Q: How can a small protein grip a site that combines an exposed strand edge, which needs backbone hydrogen bonds, with helices where greasy side chains lie among charged ones?

A: The target is a Pseudomonas phage tail assembly protein, possibly one domain of it. The starting 64-residue minibinder pairs a strand with that edge and lays two helices against the neighboring surface. All structures and binding effects here are computed estimates that only experiments could confirm.

Q: The target sequence is: MNISVNAETYPNERPKWLLVTDSGVTITLSTPSEMNGVKSDKIVMRSPTVREVRACQQAHPNDELAVDAMLFASLASIGENDLMGLTLKDYERVKSGYFRMVEEDDV

The starting binder is: DIIVTFSFKSPAELIRIYRESRDDMERSFRRFIARGSEEARRTYRRLRRQYRLYSRAYRKYLAQ

Co-folded model of the target and the binder:
Amino acid sequence: MNISVNAETYPNERPKWLLVTDSGVTITLSTPSEMNGVKSDKIVMRSPTVREVRACQQAHPNDELAVDAMLFASLASIGENDLMGLTLKDYERVKSGYFRMVEEDDV
Amino acid sequence: DIIVTFSFKSPAELIRIYRESRDDMERSFRRFIARGSEEARRTYRRLRRQYRLYSRAYRKYLAQ
């Protein structure tokens, strides 16, 4: 099967559940979840520094999933258990939002 | 406009290639952050571009 796409531009459109700002991202969850003792449908992650990302990598040098969980929880100011309580769909939103935030041409 | 046309043997091949490109991009980003070298940066940017193209193809497939 053949699929044709426009390769000319950086993807301008963001998913409706993702807001990218100068300081981070806001992710709207499809299923509200309890975080910091409060049920919410929003996760706000700040932009990481290189130092912060490297610290998480050093804490889990052979476990990329553990690095991600530690980093995302820190950036969102939630516990790792809060993060693990998300649906798989919503965890994928968090991960995708993180990578959109750190792209060179983020807004 | 620059148009890229992908040929896939099946929807399963499209999904597999999309997932592989996402994993490769994420790994190259983690390596770039860990090393900070220009070589690692160029690799990350190349794989990010590949991932974006396959992501567009995957989304177009889902919209059919």

What does E26D/R45H do to the binder?

A: Computed binding goes down, and the start remains the working design. Binder Glu26, in the first helix, touches target Phe99 and pairs with Lys95, while binder Arg45, in the second, only grazes target Glu104. Aspartate may be too short for that salt bridge, but the mutant has no reliable placement to inspect.

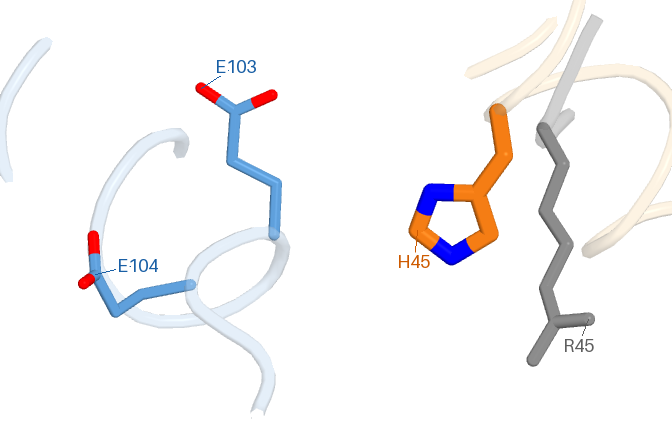
R45H near target Glu103 and Glu104, with the old side chain gray, the new one orange and target residues blue. Dashes in these pictures mark polar contacts in a single prediction; the text goes by what most predictions agree on, which may be fewer bonds.

Q: What about R48Y/A57I?

A: This mutant is inferior by the score. In the binder's second helix, Arg48 rests against target Glu103, and Ala57 lies just within reach of target Ile3 and Val5. The swaps remove a positive charge near an acid and add bulk near the strand; with the placement uncertain, either could matter.

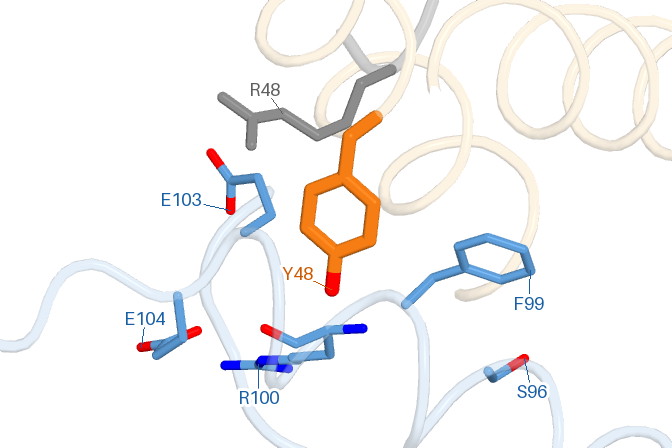
R48Y with target Phe99, Arg100, Glu103 and Glu104.

Q: And Y44I/A57I?

A: It is expected to be a weaker binder. Binder Tyr44 only brushes target Val102 and Glu103, and the new contacts are unresolved. A57I appears in both this mutant and the previous one, which casts suspicion on it without isolating it.

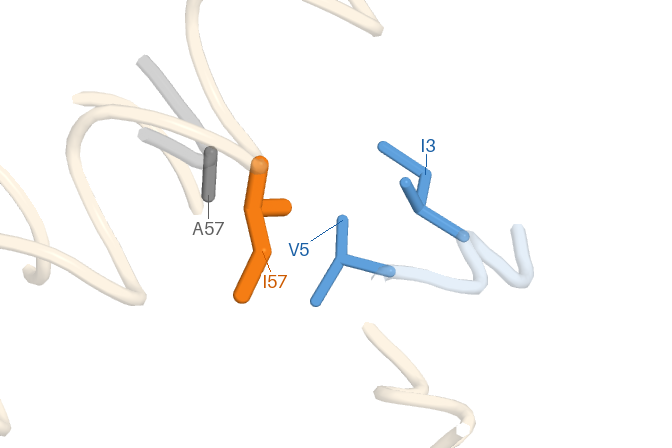
A57I beside target Ile3 and Val5.

Q: How does F6I/A34L/R48E fare?

A: By the score, it is inferior. Binder Phe6 pairs its backbone with target Ile3, and binder Ala34 lightly touches target Arg54 and Gln57. A glutamate at binder position 48 might repel target Glu103, but the bound arrangement is unclear and the swaps cannot be separated.

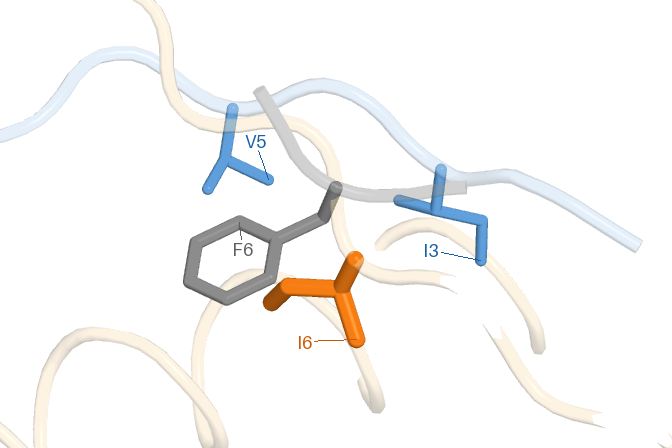
F6I near target Ile3 and Val5.

Q: What does A57S do alone?

A: Computed binding goes down, so the start is still the working design. No dependable placement emerges, but serine would put a hydroxyl near the target's nonpolar Ile3 and Val5. Taken with the A57I mutants, this suggests that position 57 suits something both small and nonpolar.

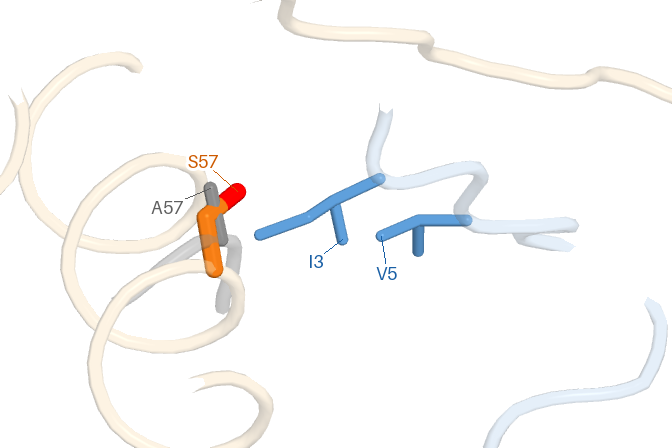
A57S beside target Ile3 and Val5.

Q: What happens with R56L?

A: Computed binding goes up sharply, and this becomes the working design. Binder Arg56, in the second helix, touches target Val5 and hydrogen-bonds to the backbone of Asn6 and Thr9. Leucine gives up those bonds and nestles against target Val5 and Tyr10, while binder Arg59 gains contact with target Asn12 and Glu13. A compact nonpolar side chain probably fits between valine and an aromatic ring better than a charge that is costly to bury.

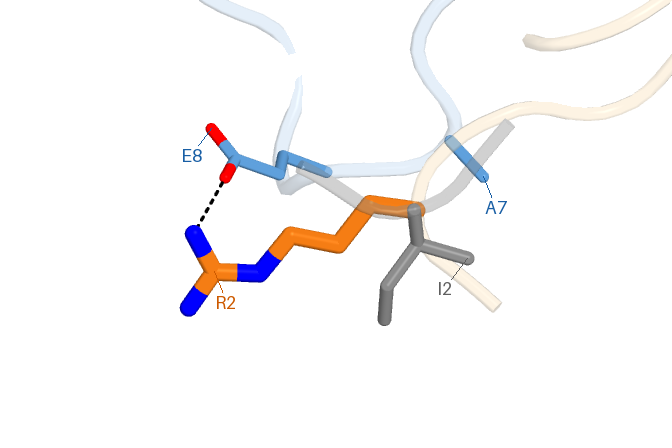
I2R near target Ala7 and Glu8.

Q: How does I2R/E26N/R35Q compare with the start?

A: This mutant, which comes before R56L and is built on the start, is expected to bind more weakly and is not kept. Binder Ile2 lies against target Ala7 and Glu8, and binder Arg35 only skims target Arg54. Asparagine at position 26 cannot keep the salt bridge to target Lys95, but without a trustworthy placement the cause stays open.

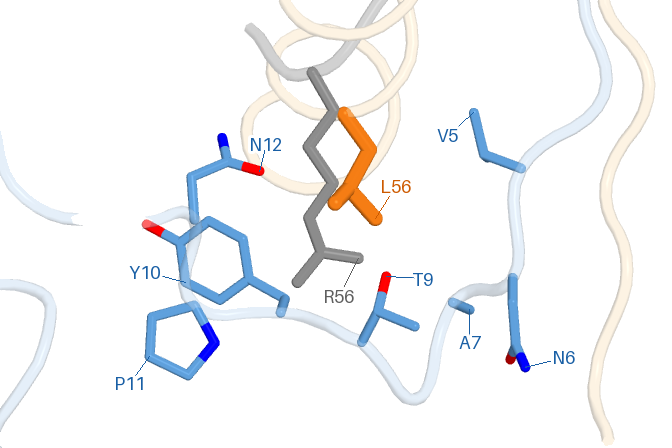
R56L with target Val5, Asn6, Thr9 and Tyr10.

Q: With Leu56 in place, what does M25K/E26R do?

A: It is superior by the score, and both swaps join the working design. Binder Met25 has no lasting target contact, whereas Lys25 forms a salt bridge with target Glu103. Binder Arg26 trades the bridge to target Lys95 for one to Glu92, lies along Lys95 and Phe99, and hydrogen-bonds to Ser96. Both positive charges find acidic partners, so either may contribute.

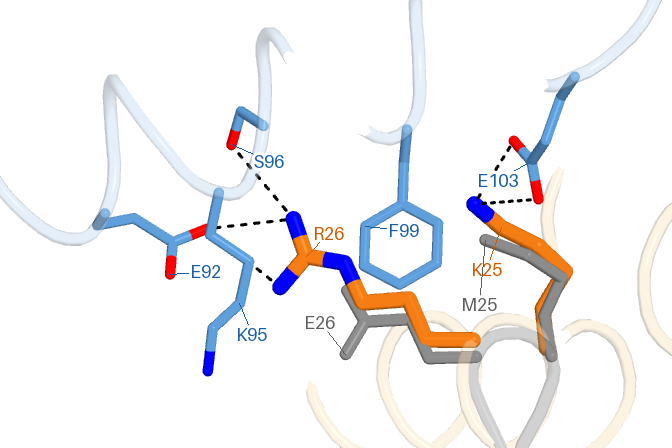
M25K and E26R with target Glu92, Lys95, Ser96, Phe99 and Glu103.

Q: And I2L?

A: Computed binding is about level, so Ile2 stays. In this binder loop, leucine keeps the backbone hydrogen bond and packing with target Ala7 but loses touch with Glu8, which apparently matters little.

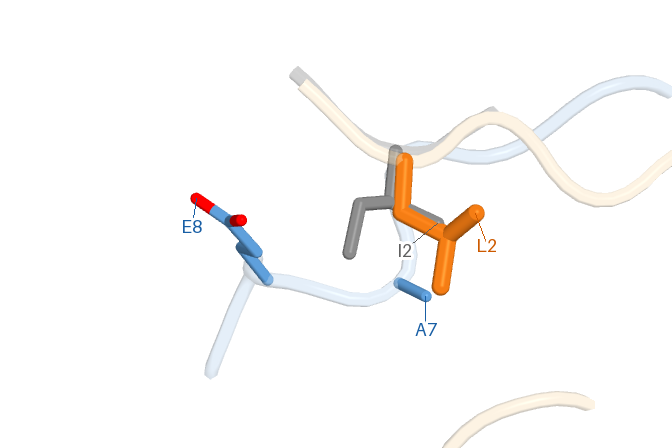
I2L beside target Ala7 and Glu8.

Q: What comes of D1N/F29V?

A: The mutant is roughly equal by the score and is not kept. Binder Asn1 removes a negative charge near target Glu8 but loses the contacts with Asn6. Binder Val29 still reaches target Phe99 and Glu103, though no longer Val102. Gains and losses may cancel.

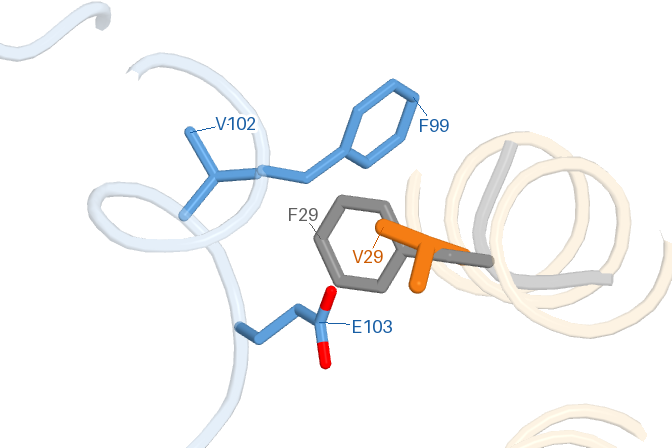
F29V with target Phe99, Val102 and Glu103.

Q: What about A34G?

A: Computed binding goes down steeply. The faint contacts of binder Ala34 with target Arg54 and Gln57 do not explain so large a loss, and the mutant cannot be placed reliably. Glycine's flexibility may destabilize the binder's first helix.

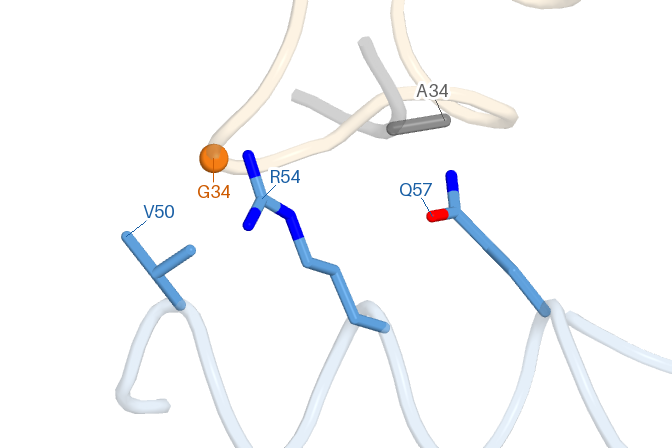
A34G laid onto the earlier design's pose, near target Val50, Arg54 and Gln57.

Q: How does F6L fare?

A: It is expected to bind about as well, and the working design is unchanged. Either binder residue pairs with target Ile3 through its backbone, so the aromatic ring seems dispensable.

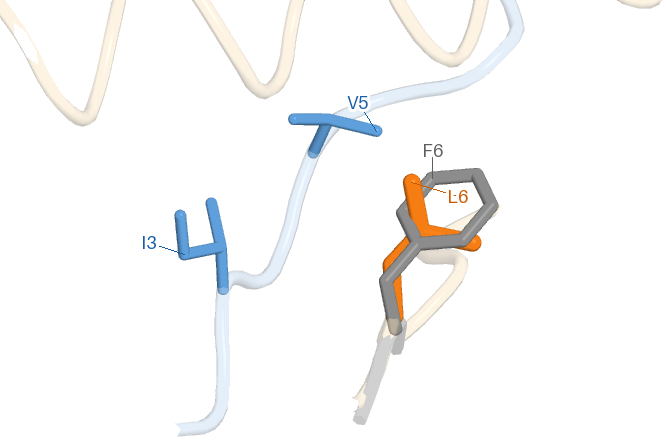
F6L beside target Ile3 and Val5.

Q: And R26S/R48L?

A: That mutant is far inferior by the score. Binder Arg26 forms a salt bridge with target Glu92, and binder Arg48 now forms one with target Asp106. Neither replacement is charged, so losing those pairs is a plausible cause, though the new contacts are unknown.

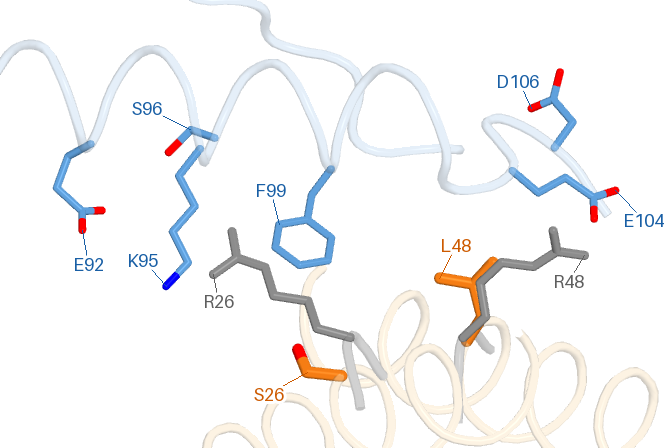
R26S and R48L with target Glu92, Lys95, Phe99 and Asp106.

Q: What does F6L/R49Y/S55D do?

A: Computed binding goes up, and all three swaps enter the working design. In the binder's second helix, Arg49 and Ser55 have no consistent partners, whereas Tyr49 rests on target Ala7 and Asp55 touches and hydrogen-bonds to target Tyr10. Binder Arg52 loses its hydrogen bonds to that loop, and Leu6 keeps the strand pairing. Since F6L alone changes little, the gain probably involves one or both helix swaps.

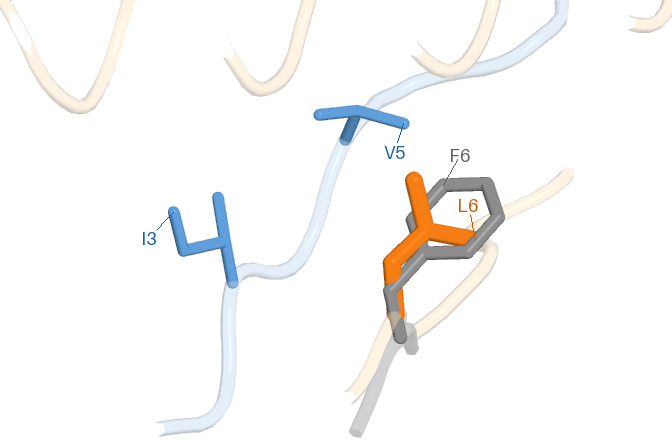
F6L with target Ile3 and Val5.

Q: What does A34G do in this background?

A: It is again expected to be a much weaker binder, so alanine stays. Its placement is again uncertain. The repeat fits the idea that binder Ala34 matters more for helix shape than for contact.

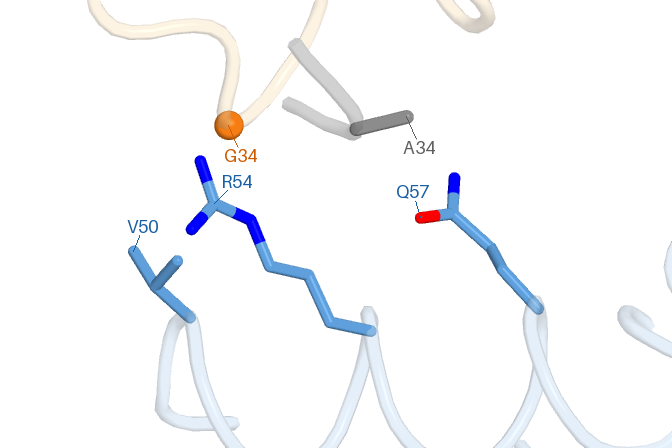
A34G overlaid on the earlier design's pose, with target Val50, Arg54 and Gln57.

Q: What about R26M/R52L?

A: Computed binding goes down greatly, and the working design stands. Methionine cannot reproduce the salt bridge from binder Arg26 to target Glu92, and leucine may alter the contact that binder Arg52 makes with target Tyr10. With no clear bound arrangement, neither swap can be singled out.

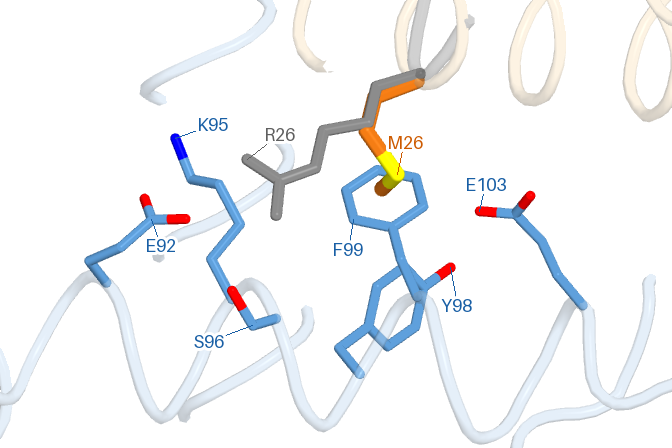
R26M laid onto the earlier design's pose, near target Glu92, Lys95, Ser96 and Phe99.

Q: Which design comes out best overall?

A: The one carrying F6L/M25K/E26R/R49Y/S55D/R56L, which is far superior to the start by the score and has a confidently predicted interface. Its sequence is: DIIVTLSFKSPAELIRIYRESRDDKRRSFRRFIARGSEEARRTYRRLRYQYRLYDLAYRKYLAQ

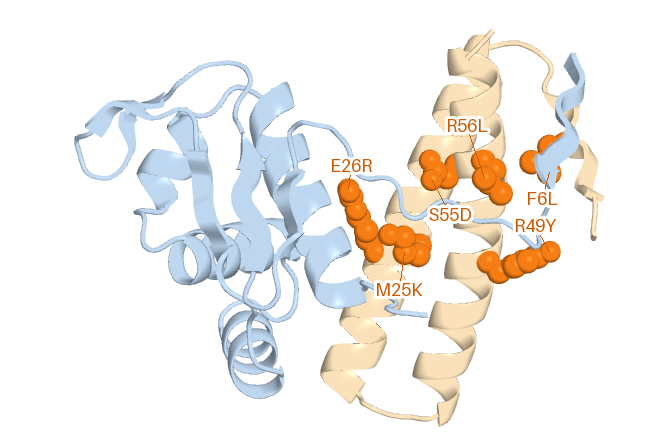
The whole final complex, with the target pale blue, the binder pale orange and side chains that differ from the start as orange spheres.

Q: What does this target want from a binder?

A: The predictions favor a strand whose positions 2, 4, 6 and 8 pair with the backbone of target Ala7, Val5, Ile3 and Met1, with leucine tolerated at 2 and 6. Beside it, the clearest gain comes from a nonpolar binder Leu56 against target Val5 and Tyr10. Binder Tyr49 and Asp55 are favored as a pair along the target loop.

On the target helices, the predictions favor long positive side chains: binder Lys25 facing target Glu103, Arg22 and Arg26 facing Glu92, and Arg30 facing Glu64 and Asp68. Binder Phe29 and Ile33 cover the nonpolar target Phe99 and Val53. Glycine at binder position 34 and serine at 57 are disfavored. So, less certainly, are bulk at 57 and removal of Arg26 or Arg48, since those swaps appear only in combination with others.